Q: The target is an SH3 domain-containing protein: MKIRNNIVRALAASAFGLTLTAAGIATAGTATAASLPKACKGNVWVEPQKQVADTAVNLRSGPGTKYTSKGILYKNTRFSEYCTNWNYNWGYGKVASGPNKGKWGWVSTFHLHY

The starting antibody Fv, with heavy (HC) and light (LC) chains each numbered sequentially, is: VH: QVQLQESGPGLVKPSETLSLTCTVSGFSGSYYQDHWVRQAPGKGLEWLGVINSSGDTSYNTPFTSRLTISVDTSKNQFSLKLSSVTAADTAVYYCARTDPNYNDHWGQGTLVTVSS VL: EIVLTQSPDFQSVTPKEKVTITCRASQSVEYSLHWYQQKPDQSPKLLIKHISTLVSGIPSRFSGSGSGTDFTLTINSLEAEDAATYYCQQDFDKPVTFGQGTKLEIK

A: Every structure and binding effect here is a computer prediction rather than a measurement.

Q: What does HC Q33N, in CDR-H1, do?

A: It is predicted to strengthen binding greatly, and this mutant becomes the template. Glutamine hydrogen-bonds to the backbone of target Lys41 and Trp86 and rests against target Tyr88. Asparagine keeps only the Trp86 bond, and HC Pro100 loses its backbone bond to target Asn6. The shorter amide may fit with less strain, but the contacts alone do not explain the gain.

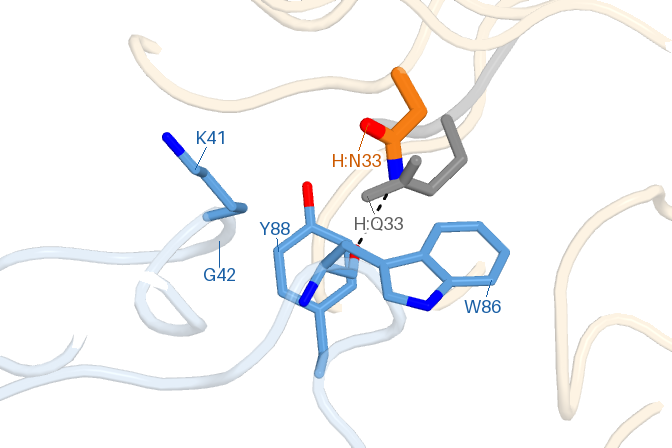
HC Q33N, with the old side chain gray, the new one orange, and target Lys41, Gly42, Trp86 and Tyr88 blue. Each close-up shows one of several predicted models, with close polar atoms joined by dashes; a bond that most other predictions lack is treated as absent in the text.

Q: And LC Y31I, in CDR-L1?

A: Predicted affinity rises, so the substitution is kept. Isoleucine lies against target Phe110, as tyrosine does, while HC Asn101 gains contact with target Asn5. A compact hydrophobic side chain seems sufficient beside that aromatic ring.

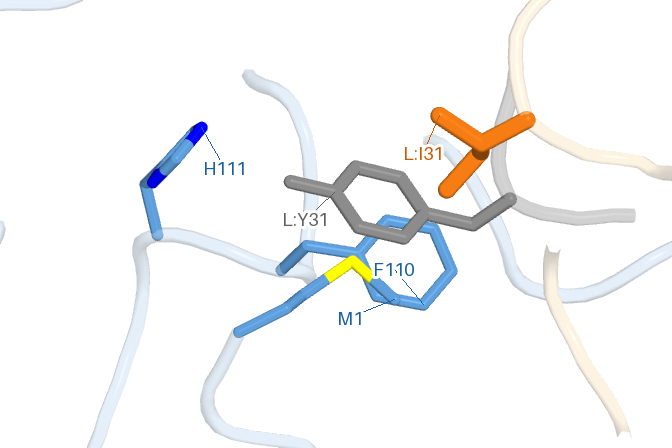
LC Y31I beside target Met1, Phe110 and His111.

Q: What about its neighbor, LC E30R?

A: Predicted binding is much weaker, and the template stays. Glutamate sits against Thr65 in a target loop, hydrogen-bonding to its side chain and backbone. Arginine cannot be placed reliably, so its contacts are unknown. Plausibly, a long, positive hydrogen-bond donor cannot replace a negative acceptor here.

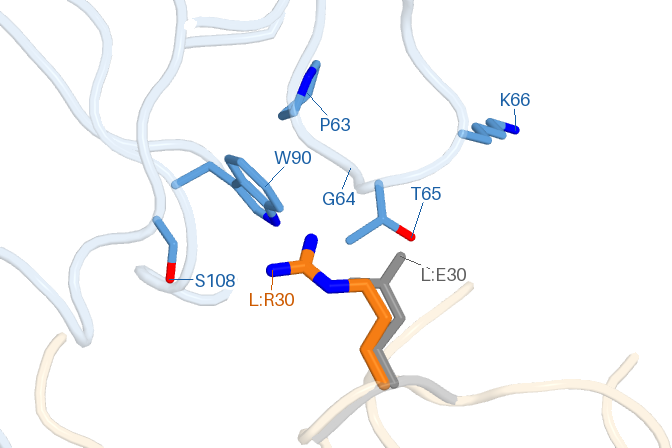
LC E30R laid onto the template's pose, near target Gly64, Thr65, Lys66 and Trp90.

Q: How does LC F92N, in CDR-L3, fare?

A: It is expected to help and joins the template. Both side chains only graze target Trp86 and Asn87. Elsewhere, LC Glu30 gains a hydrogen bond to target Trp90, and LC Val96 loses contact with target Trp86. The benefit may come from that new bond, or from replacing a little-used hydrophobic ring with a polar group.

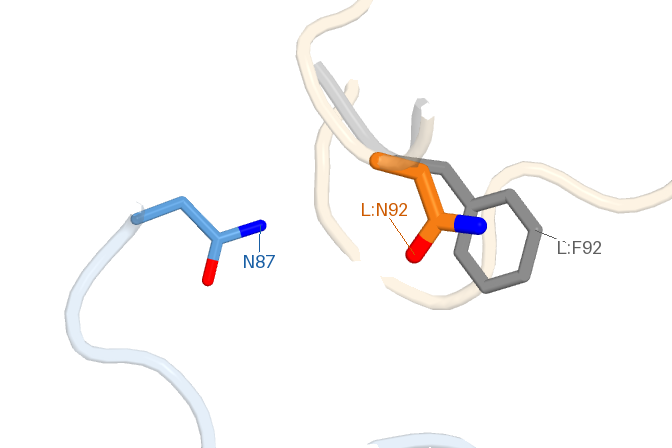
LC F92N beside target Asn87.

Q: What happens next door with LC D91G?

A: Predicted affinity falls sharply, so aspartate stays. The backbone hydrogen bond to target Asn87 survives, but glycine has no side chain to lay against target Trp86 and may also loosen the loop. New contacts, from HC Asn101 to target Asn5 and LC His50 to target Ile3, apparently do not compensate.

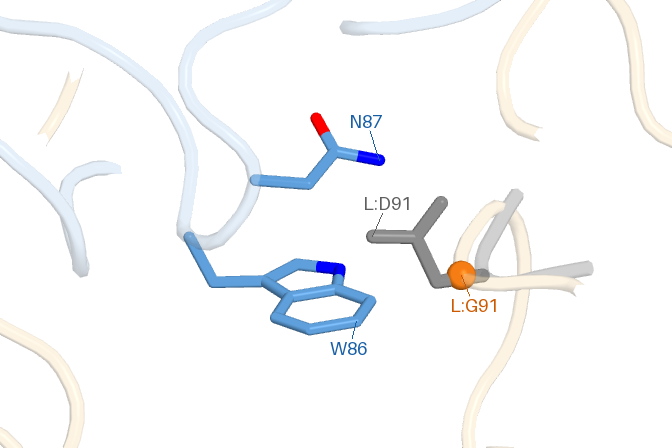
LC D91G with target Trp86 and Asn87.

Q: And HC N52E, in CDR-H2?

A: Predicted binding is about the same, and the template is unchanged. Asparagine hydrogen-bonds to the backbone of target Lys41, whereas glutamate only brushes Lys41 and Trp86. HC Asn101 also loses its bond to target Asn6. Fresh packing, of HC Tyr31 against target Tyr88 and HC Asn33 against target Trp86, may offset these losses.

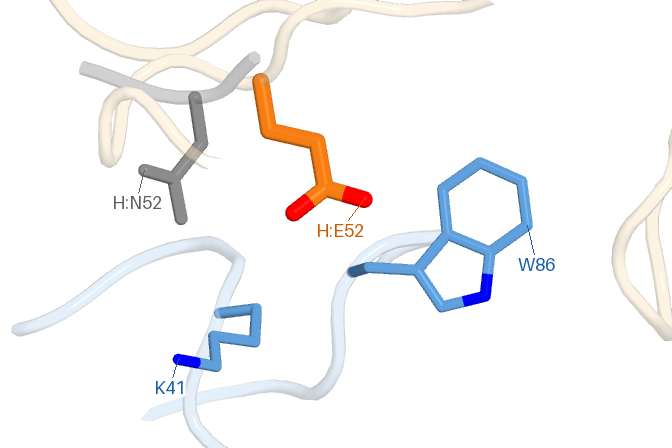
HC N52E near target Lys41 and Trp86.

Q: What does LC E30Q do?

A: It is predicted to weaken binding greatly and is dropped. Glutamine still touches and hydrogen-bonds to target Thr65, but lacks glutamate's bonds to the Thr65 backbone and target Trp90, along with its contact with target Gly64. HC Tyr32 loses a backbone bond to target Tyr88, though LC Val96 regains target Trp86. Since the two side chains are similar in size, the carboxylate, which accepts hydrogen bonds through both oxygens, seems to be what matters.

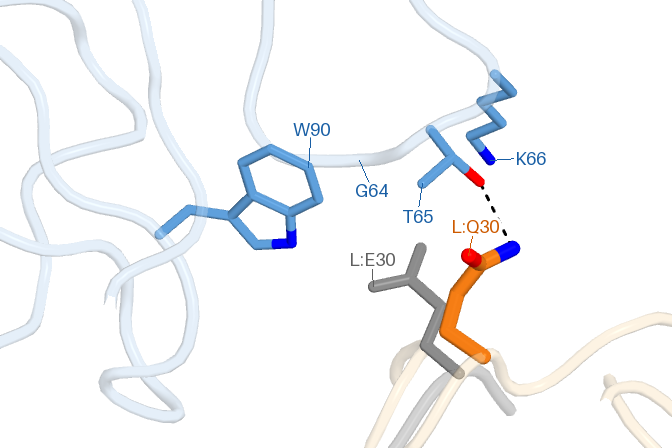
LC E30Q among target Gly64, Thr65, Lys66 and Trp90.

Q: How about HC D56Y, in CDR-H2?

A: The predicted effect is negative, so the template holds. Tyrosine still lies along target Lys41 but cannot form aspartate's salt bridge, a likely cause. HC Tyr31 and LC Glu30 also lose hydrogen bonds to target Val44 and Trp90, respectively, while new contacts appear at target Trp45, Gly42 and Ile3.

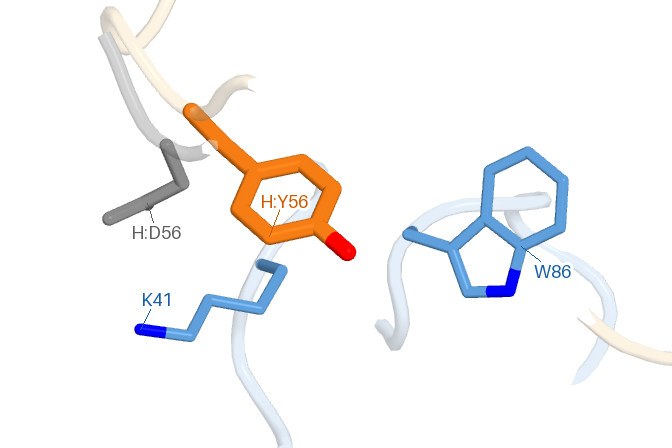
HC D56Y beside target Lys41 and Trp86.

Q: What comes of HC N33A?

A: Predicted affinity falls steeply, and asparagine is retained. Alanine cannot make the hydrogen bond to the backbone of target Trp86 and finds no lasting contact. The bonds from HC Tyr32 to target Tyr88 and LC Glu30 to target Trp90 disappear too, although LC Val96 meets Trp86 again. Asparagine may therefore help position the wider interface.

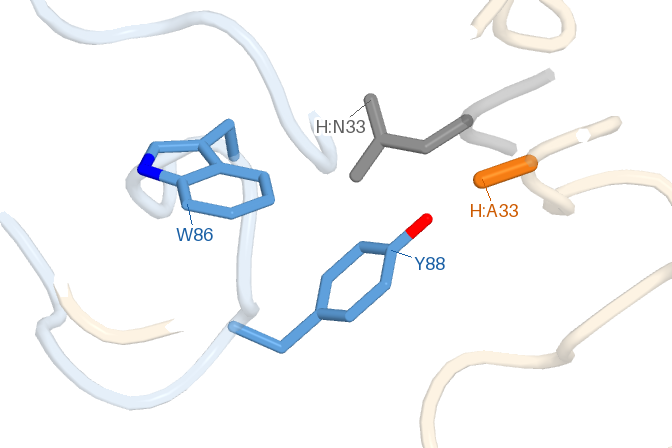
HC N33A with target Trp86 and Tyr88.

Q: And the HC D56S mutant?

A: It is expected to hurt badly and is set aside. Serine gives up the salt bridge and hardly reaches target Lys41, though CDR-H3 gains contacts with target Asn5, Ile7 and Asn43. Tyrosine at least preserves packing against the lysine, which may explain its smaller penalty.

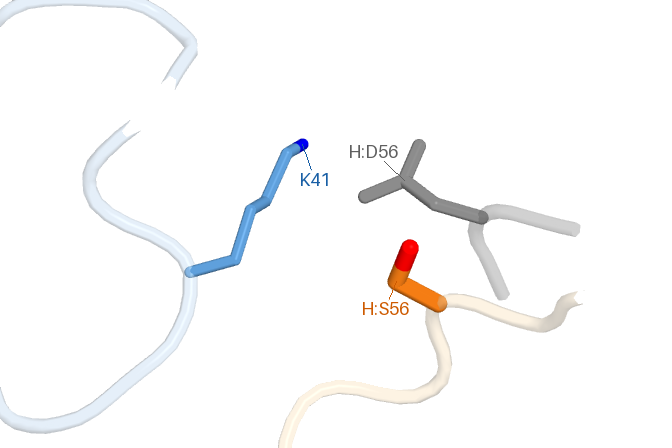
HC D56S next to target Lys41.

Q: What is the effect of HC N33D?

A: Predicted binding is weaker, leaving the template as it is. Aspartate hydrogen-bonds to target Tyr88 instead of the Trp86 backbone. The surrounding shifts seen with alanine recur, and HC Asp56 loses its packing against target Lys41. The backbone site probably needs a donor, which asparagine has and aspartate lacks, while the replacement bond may soften the loss.

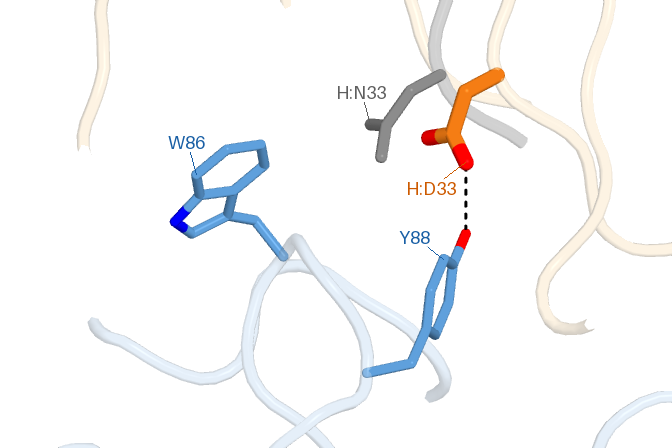
HC N33D near target Trp86 and Tyr88.

Q: What about HC S30E, in CDR-H1?

A: Predicted affinity is essentially unchanged, so serine stays. It has no persistent contact, whereas glutamate hydrogen-bonds to the backbone of target Ala10. However, target Asn6 loses its packing with HC Pro100 and its bond to HC Asn101, so gain and loss may cancel.

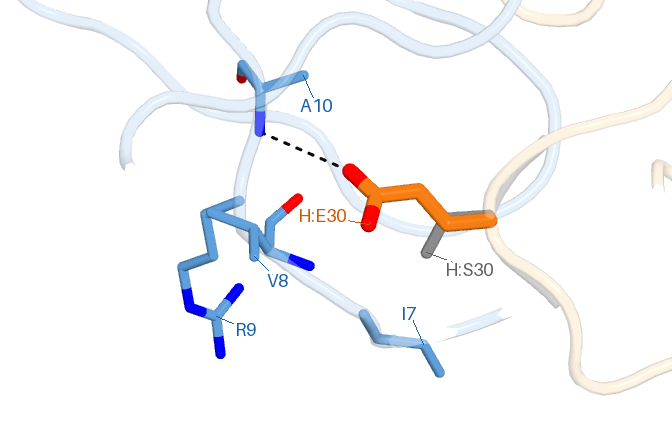
HC S30E, with the template laid onto the mutant's pose, near target Ile7, Val8, Arg9 and Ala10.

Q: How does HC N101Y, in CDR-H3, compare?

A: The predicted effect is neutral, and it is not carried forward. Tyrosine trades the hydrogen bond to the backbone of target Asn6 for packing along target Asn5, Asn6 and Ile7, while HC Pro100 stops resting against Asn6. It looks like an even exchange.

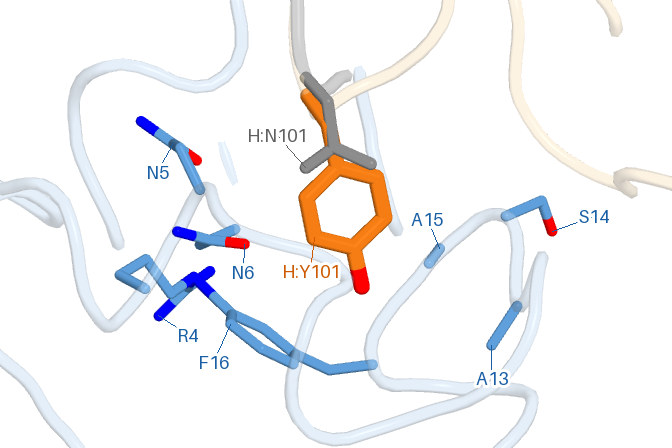
HC N101Y with target Arg4, Asn5, Asn6 and Ala13 through Phe16.

Q: And LC D91N?

A: Predicted binding holds level, and the template keeps aspartate. Asparagine preserves both the packing against target Trp86 and the backbone bond to target Asn87. Taken with the glycine mutant, this suggests that the side chain's bulk matters more than its charge.

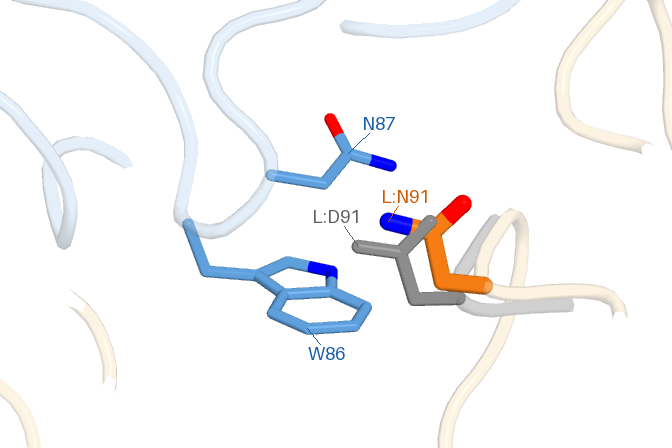
LC D91N beside target Trp86 and Asn87.

Q: What does HC N101H do?

A: It is expected neither to help nor to hurt, so it is not adopted. Histidine lacks the bond to the backbone of target Asn6 and only skims target Met1 and Ile3. As with tyrosine, that bond appears dispensable.

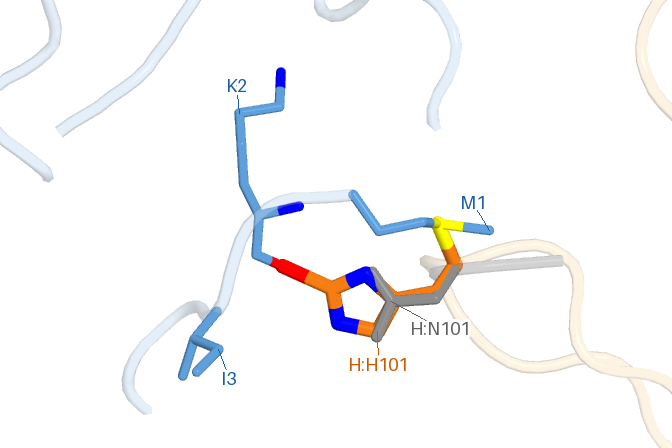
HC N101H, with the template laid onto the mutant's pose, near target Met1, Lys2 and Ile3.

Q: How about LC I31N?

A: Predicted affinity hardly moves, and isoleucine remains. Asparagine also rests against target Phe110, so a hydrophobic side chain seems optional. HC Ser30 and Tyr31 gain hydrogen bonds around target Asn6 and Val8, while HC Asn101 loses its bond to Asn6.

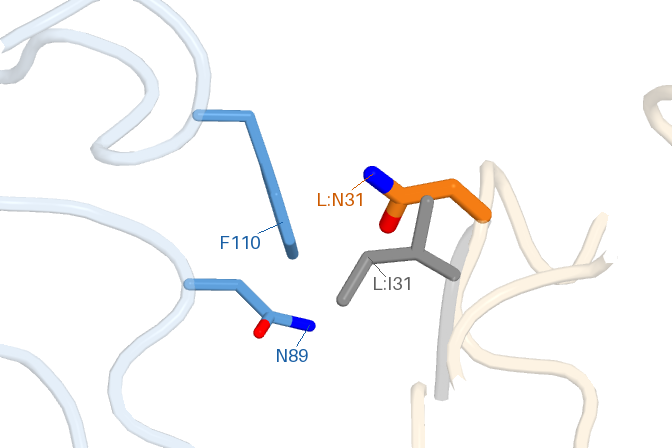
LC I31N with target Asn89 and Phe110.

Q: What happens with LC S32T, in CDR-L1?

A: It is predicted to weaken binding, so serine is kept. Both hydroxyl side chains hydrogen-bond to target Asn89, leaving the difference unexplained by the contacts. Threonine's extra methyl group may crowd the site.

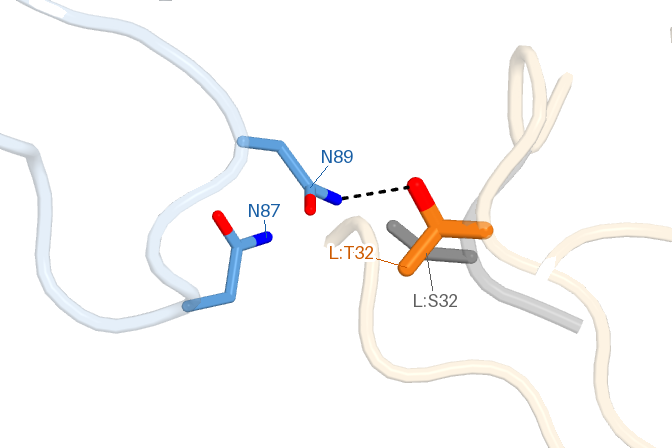
LC S32T near target Asn87 and Asn89.

Q: Which design is best overall?

A: The one carrying HC Q33N + LC Y31I + LC F92N. Its predicted binding is much stronger than the starting antibody's, and its interface is modelled with confidence. Its sequence is: VH: QVQLQESGPGLVKPSETLSLTCTVSGFSGSYYNDHWVRQAPGKGLEWLGVINSSGDTSYNTPFTSRLTISVDTSKNQFSLKLSSVTAADTAVYYCARTDPNYNDHWGQGTLVTVSS VL: EIVLTQSPDFQSVTPKEKVTITCRASQSVEISLHWYQQKPDQSPKLLIKHISTLVSGIPSRFSGSGSGTDFTLTINSLEAEDAATYYCQQDNDKPVTFGQGTKLEIK

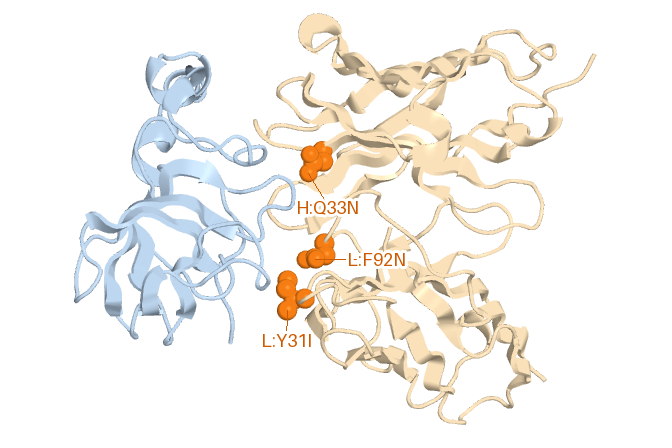
The final complex, with the target pale blue, the binder pale orange and the side chains changed from the start as orange spheres.

Q: What does this target want from a binder?

A: The predictions favor closely fitted polar side chains against its loops. Along target Trp86 to Asn89, they favor asparagine at HC 33 to bond with the backbone, aspartate or asparagine at LC 91 to lie against Trp86, and serine at LC 32 for Asn89. Two acids appear to anchor other loops: LC Glu30 at target Thr65, also reaching Trp90 on a strand, and HC Asp56 at target Lys41.

Smaller residues are preferred to the starting aromatics, with isoleucine or asparagine at LC 31 and asparagine at LC 92. HC 30, 52 and 101 tolerate the substitutions tried, without predicted gain.

The predictions argue against replacing either anchoring acid, removing the side chain at LC 91, adding a branch at LC 32, or making HC 33 longer, nonpolar or acidic.